Student: The target is an iron superoxide dismutase, and this site mixes aromatic rings with charged and polar groups. How can a small helical binder cover the greasy parts while satisfying the polar ones?

The target sequence is: MSFQLPQLPYAYNALEPHISKETLEFHHDKHHATYVNKLNGLVKGTEQEHKTLEELIKQKPTQAIYNNAAQAWNHAFYWKCMCGCGVKPSEQLIAKLTAAFGGLEEFKKKFTEKAVGHFGSGWCWLVEHDGKLEIIDTHDAVNPMTNGMKPLLTCDVWEHAYYIDTRNNRAAYLEHWWNVVNWKFVEEQL

The starting minibinder is: GLSEADLERLRRIFAEAEDHYEFSRLLYEQYAQFNEKDKQEYEQRLWELKDEYRRSGDSREFLFQ

The two are predicted to dock like this:
């Protein structure tokens, strides 16, 4: 098998009470795992088998390979964007967010509005693009690196990310998610 | 408000979409046609229909996973 399901960076209950153990069990062990398994099935015995996820995303050999490679990458990144560690953003990160969005709380508000307002399944991202920080949403599997953007933070807004905990209330999910953002990881992506 | 034809099209999307990406595309195409009030109603009806599929144990639940 060419691609592996990465282990979660923390225990399955590490994000409680904000994201349940049950949600992480299904989200990681079923949904993320399925993207990896489907990707392996699609690339087995082809030249694509030896490429990285990022190469598959950028080259887009087929839509099916792209979708599964992008979802595998997006989920791996999403886990790293969270922790049960209570870290706060540094003065340097706050300065950058302030310059781009008007402050940390204004950034959170704009990001939340974009994430909650995205119709259907997708992702909300903080990206760096041409030296500027931007908030974008992408539909389904779409990953921003295909548009020359560097992912810094992502929030999964597919229903599988929150339905177990908050049902159809994506806004409540976002409120909880902010409490588990790994600001240290975000700074490392700058 | 949403017409009966709108609601029947929504039910057909659930019944006939071949995979998640077709499901997602067809939903967006229909959603995009509506004004803001009708978009809100569409989202509510969409959630209700998902609940019906979940409660019935219908195998087509894979469409929203």
């Amino acid at each position: 098998m060419s691609f592996q399901l990465p282990q979660l960076p923390y225990a399955y209950n590490a994000l409680e009470p904000h994201i349940s153990k049950e949600t992480l069990e299904f989200h990681h062990d079923k949904h993320h795992a399925t993207y990896v398994n489907k990707l392996n099935g699609l690339v087995k015995g082809t030249e694509q088998e030896h490429k990285t996820l990022e190469e598959l995303i950028k080259q887009k050999p087929t839509q099916a390979i792209y979708n599964n490679a992008a979802q595998a990458w997006n989920h791996a990144f999403y886990w790293k964007c969270m922790c049960g560690c209570g870290v706060k953003p540094s003065e340097q990160l706050i300065a950058k967010l302030t310059a781009a969005f008007g402050g940390l709380e204004e950034f959170k508000k704009k990001f939340t509005e974009k994430a909650v307002g995205h119709f259907g399944s997708g992702w909300c991202w903080l990206v760096e693009h041409d030296g500027k920080l931007e908030i974008i949403d992408t539909h389904d599997a779409v990953n921003p690196m295909t548009n020359g953007m560097k992912p810094l933070l992502t929030c999964d807004v597919w229903e599988h990310a929150y339905y177990i905990d908050t049902r159809n209330n994506r806004a409540a999910y976002l409120e909880h998610w902010w409490n588990v953002v790994n600001w240290k990881f975000v700074e490392e992506q700058l | 408000g949403l017409s009966e034809a709108d609601l029947e099209r929504l039910r057909r999307i659930f019944a006939e979409a071949e995979d998640h990406y077709e499901f997602s595309r067809l939903l967006y195409e229909q959603y995009a046609q509506f004004n803001e009030k009708d978009k809100q109603e569409y989202e509510q009806r969409l959630w209700e229909l998902k609940d019906e599929y979940r409660r019935s144990g219908d195998s087509r639940e894979f469409l929203f996973q």

Tutor: Its second and third helices surround the target's Phe119 and reach Asp140, Glu159 and Tyr163, while its tail lies near the target's His160. The structures are computed, and every effect comes from comparing predicted interfaces, with nothing measured.

Student: Does K50I give the target a stronger predicted partner than the starting design?

Tutor: No, a weaker one. The binder's Lys50, on helix 3, forms a salt bridge with the target's Glu159. Isoleucine is uncharged and makes no lasting contact. Other contacts shift both ways, but losing that charge pair is the likely cost.

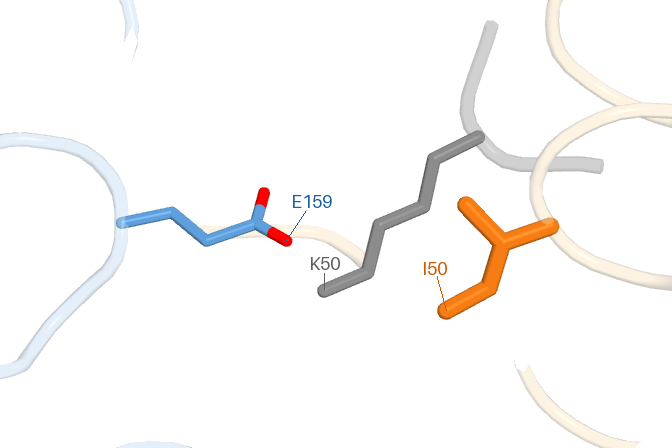
K50I beside the target's Glu159, with the old side chain gray, the new one orange and target residues blue. Dashes in these pictures mark polar contacts in a single prediction; the text counts only contacts that most of the models share.

Student: With R54K, would the binder be expected to hold on more firmly?

Tutor: No, less firmly. The binder's Arg54, a turn further along, pairs with the target's Glu159 and rests against Tyr163. Lysine keeps the charge but maintains neither contact, suggesting that arginine's reach and flat guanidinium group matter.

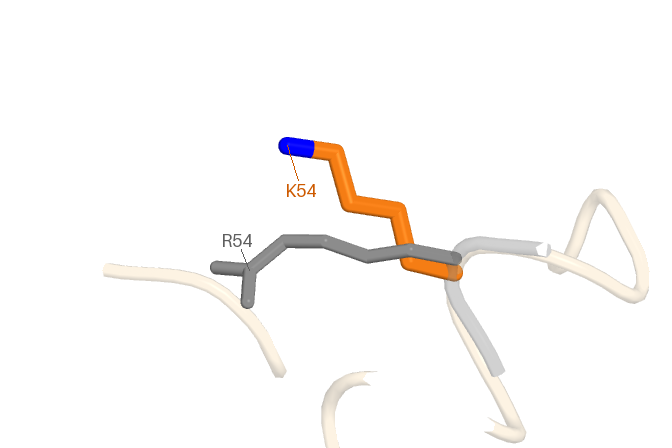
R54K, with the old binder laid onto the new pose and no target residue close enough to draw.

Student: F64P: keep or toss, on predicted binding?

Tutor: Toss; it worsens greatly. The binder's Phe64, in the tail, only grazes the target's Glu159, and proline has no stable contact. Neighboring Gln65 loses its backbone hydrogen bond to the target's His160. Proline may constrain the tail awkwardly, though these small changes hardly explain so large a drop.

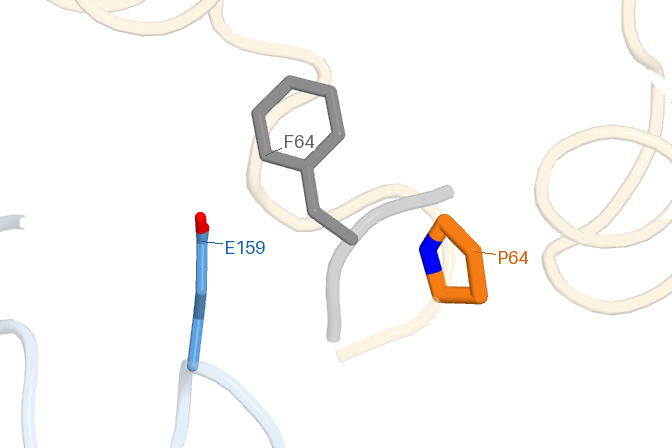
F64P near the target's Glu159.

Student: Does H20I make a stronger partner in the prediction?

Tutor: No, a weaker one. The binder's His20, on helix 2, hydrogen-bonds to the target's Asp140 and lies against Trp158. Isoleucine still touches Trp158 but has no polar group for Asp140, so greasy contact alone seems insufficient.

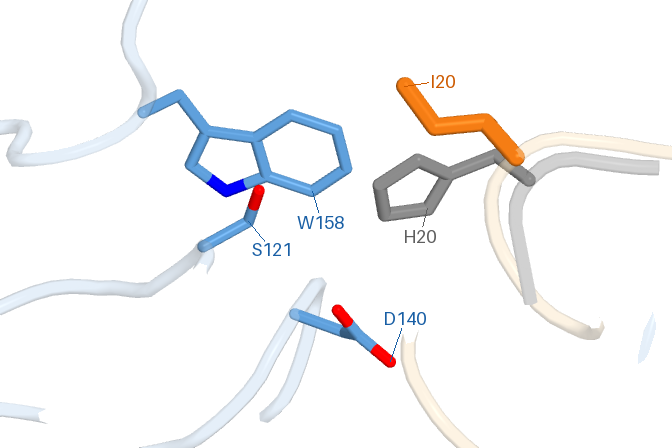
H20I with the target's Ser121, Asp140 and Trp158.

Student: Would Y31R, E43P and R54K together tighten the modelled grip?

Tutor: No, they loosen it greatly, and the binder has no reliable placement. Previously its Tyr31 and Glu43 touch the target's Phe119, while Arg54 engages Glu159 and Tyr163. Proline could disrupt helix 3, and R54K is already unfavorable alone, but the blame cannot be apportioned.

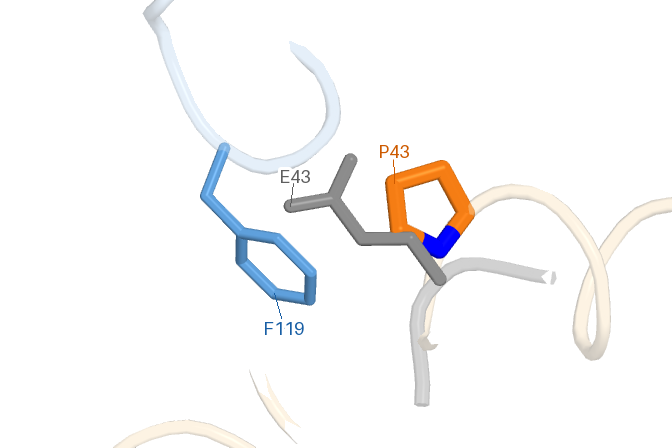
E43P near the target's Phe119, with the variant laid onto the earlier design's pose.

Student: Keep or toss H20Q?

Tutor: Toss; predicted binding worsens. Glutamine can form hydrogen bonds, yet it loses the one from the binder's His20 to the target's Asp140 and merely brushes Tyr35 and Trp158. Taken with isoleucine, this suggests that histidine succeeds by combining a packing surface with a well-placed polar group.

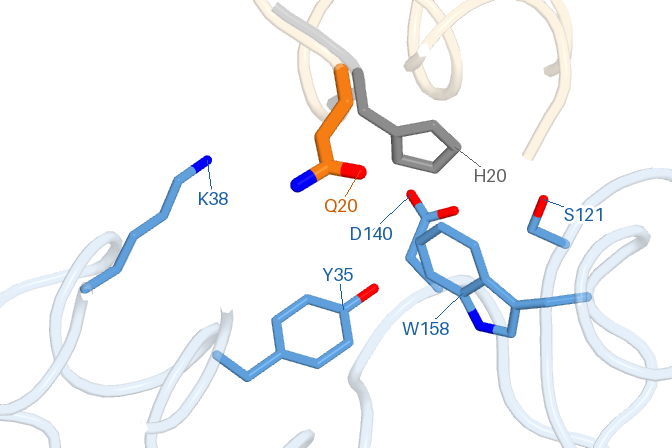
H20Q among the target's Tyr35, Lys38, Ser121, Asp140 and Trp158.

Student: Is the binder with Y21N a stronger predicted partner?

Tutor: No, a far weaker one. The binder's Tyr21, on helix 2, sits against the target's Asn67 and Asp140. The shorter asparagine scarcely reaches either. Although those neighbors are polar, the position appears to need the ring's bulk.

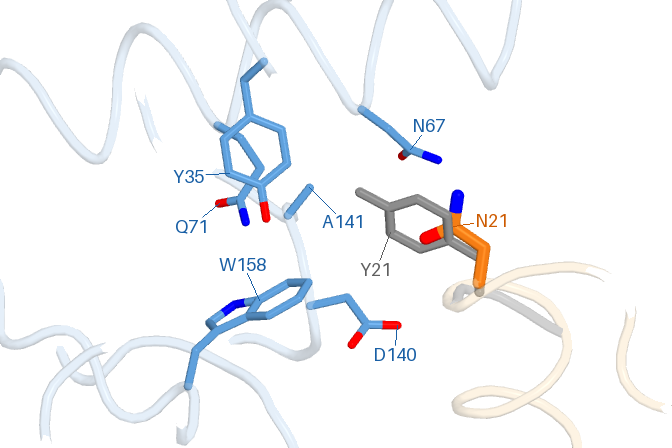
Y21N with the target's Tyr35, Asn67, Gln71, Asp140, Ala141 and Trp158.

Student: Would W47F be expected to make the hold firmer?

Tutor: Yes, firmer, and this candidate becomes the best design so far. The binder's Trp47, on helix 3, touches the target's Glu159, Tyr163 and Asn168; phenylalanine retains only Asn168. However, the binder's Arg54 gains a hydrogen bond to Tyr163, and its Gln65 now meets the target's Trp158 and Glu159 backbone. The smaller ring may let its neighbors settle differently.

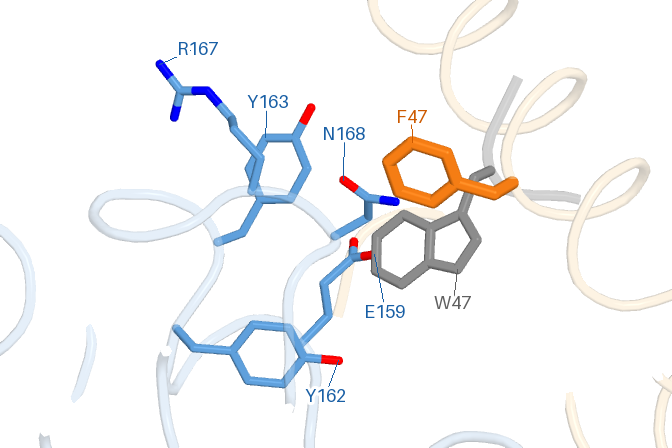
W47F with the target's Glu159, Tyr162, Tyr163, Arg167 and Asn168.

Student: Adding Q65R to that design: keep or toss?

Tutor: Toss; computed binding worsens greatly. Like Gln65 at the binder's tip, arginine lies against the target's Trp158 and makes backbone hydrogen bonds with Glu159 and His160. But it brings a positive charge close to the target's Lys38, so repulsion is the probable cause.

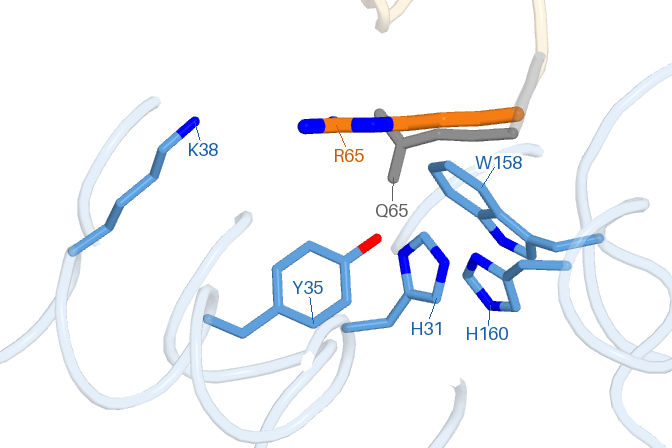
Q65R with the target's His31, Tyr35, Lys38, Trp158 and His160.

Student: Do L27H, F47L and R54Q together make a stronger predicted partner?

Tutor: No, a far weaker one, with no dependable pose. Beforehand, the binder's Leu27 touches the target's Phe119, Phe47 touches Asn168, and Arg54 engages Glu159 and Tyr163. The substitutions add polarity beside Phe119, remove a ring and remove a charge. Any could contribute.

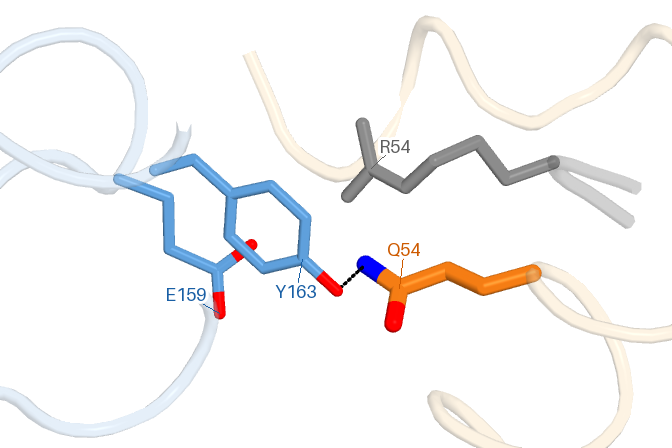
R54Q with the target's Glu159 and Tyr163.

Student: Would H20P, S24Q and F47W give a firmer modelled hold?

Tutor: No, a much looser one, and the binder's position becomes uncertain. Its His20 and Ser24 had hydrogen-bonded to the target's Asp140, with Ser24 also reaching His139. Proline cannot donate a hydrogen bond, and glutamine may crowd serine's space. Tryptophan also replaces the Phe47 beside the target's Asn168, so no substitution is tested separately.

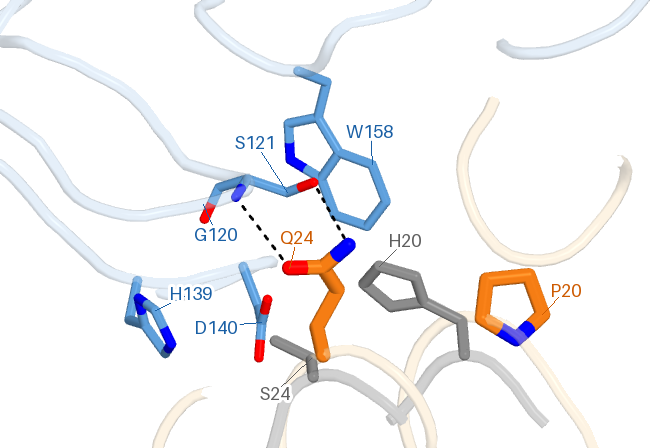
S24Q and H20P with the target's Gly120, Ser121, His139, Asp140 and Trp158.

Student: And Y28R, keep or toss?

Tutor: Keep; predicted binding improves, making this the best design so far, with Phe47 retained. The binder's Tyr28, on helix 2, touches the target's Phe119. Arginine preserves that contact, adds His139 and forms a salt bridge with Asp140. Its long side chain can both pack and deliver charge, which apparently outweighs the loss of the binder's Ser24 hydrogen bond to His139.

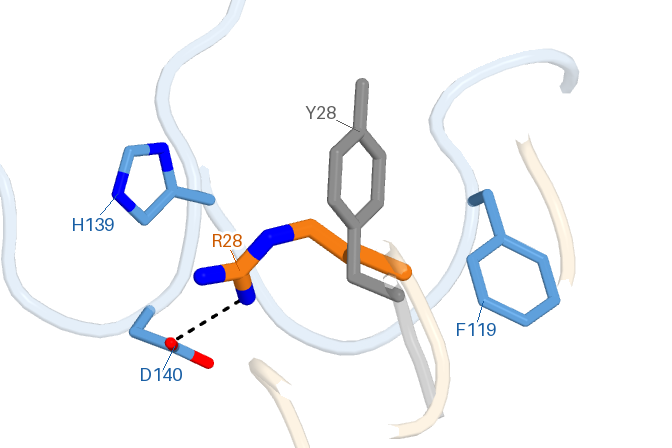
Y28R with the target's Phe119, His139 and Asp140.

Student: Does adding Y31P give the target a stronger partner, as modelled?

Tutor: No, a far weaker one, without a trustworthy pose. The binder's Tyr31 helps cover the target's Phe119. Proline removes the aromatic ring and a backbone hydrogen-bond donor, so it may damage both the packing and helix 2.

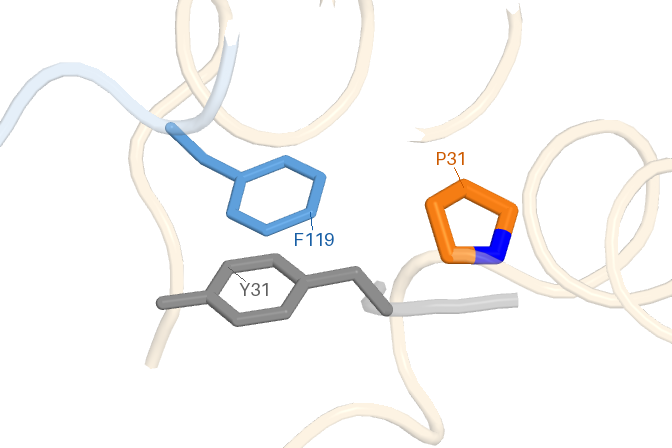
Y31P near the target's Phe119, with the variant laid onto the earlier design's pose.

Student: With F47M, is a firmer hold expected?

Tutor: No, about as firm as before, so Phe47 stays in the binder. Both side chains rest against the target's Asn168. A flexible hydrophobic chain seems able to stand in for the ring here.

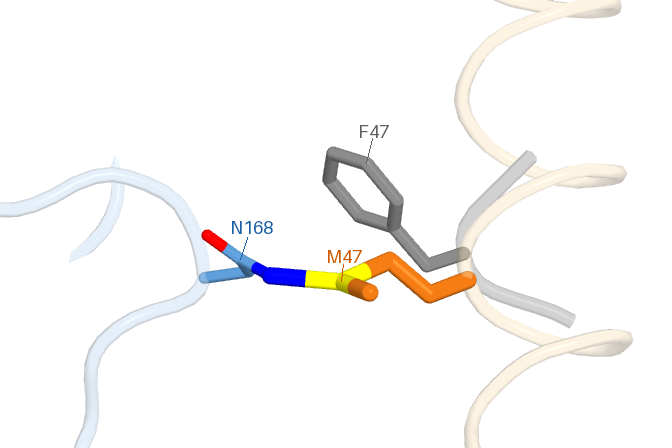
F47M beside the target's Asn168.

Student: F47W, D51E and S56N together: keep or toss?

Tutor: Keep; predicted binding improves. On helix 3, the restored Trp47 extends contact from the target's Asn168 to Tyr163 and Arg167. The binder's Asp51 has by now lost its starting hydrogen bond to Tyr163, and the longer glutamate makes one. Neither Ser56 nor Asn56 steadily touches the target. The binder's Glu61 also gains a salt bridge with the target's Lys30. No single substitution earns the credit, but phenylalanine's earlier advantage may depend on its surroundings.

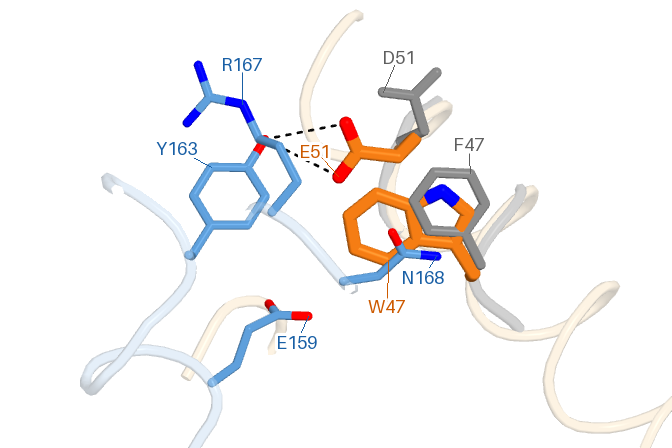
F47W and D51E with the target's Glu159, Tyr163, Arg167 and Asn168.

Student: Which design is best overall?

Tutor: That last candidate, with a confidently modelled interface and far better predicted binding than the start. It carries Y28R, D51E and S56N, with position 47 back to tryptophan.

Its sequence is: GLSEADLERLRRIFAEAEDHYEFSRLLREQYAQFNEKDKQEYEQRLWELKEEYRRNGDSREFLFQ

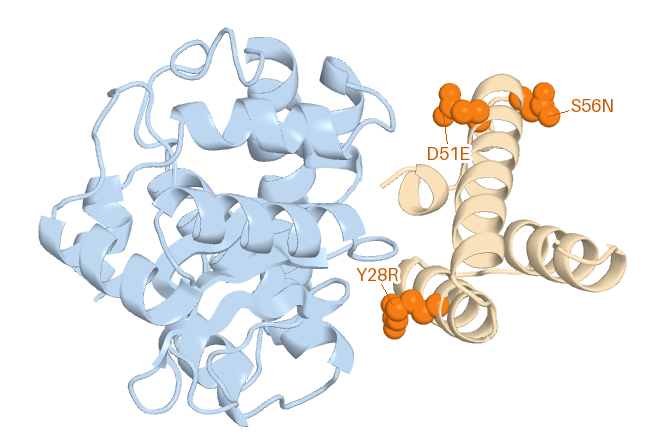
The final complex, with the target pale blue, the binder pale orange and side chains that differ from the start as orange spheres.

Student: So what does this target want from a binder?

Tutor: The predictions favor a cover for the target's Phe119, supplied by the binder's Leu27, Arg28, Tyr31, Tyr42, Glu43 and Leu46, flanked by partners for the acidic residues. Around the target's Asp140, they favor the binder's His20 for hydrogen bonding, Tyr21 for bulk and Arg28 for charge, with Ser24 adding a hydrogen bond. For the target's Glu159, they favor positive charges at binder positions 50 and 54, specifically arginine at 54, where it also meets Tyr163.

Binder position 47 accepts several large hydrophobic side chains, and the best design pairs tryptophan there with Glu51. The predictions disfavor stripping away the partners of the target's Asp140 or Glu159, shrinking the binder's Tyr21, placing positive charge near the target's Lys38, and putting proline in the binder's contact helices or tail.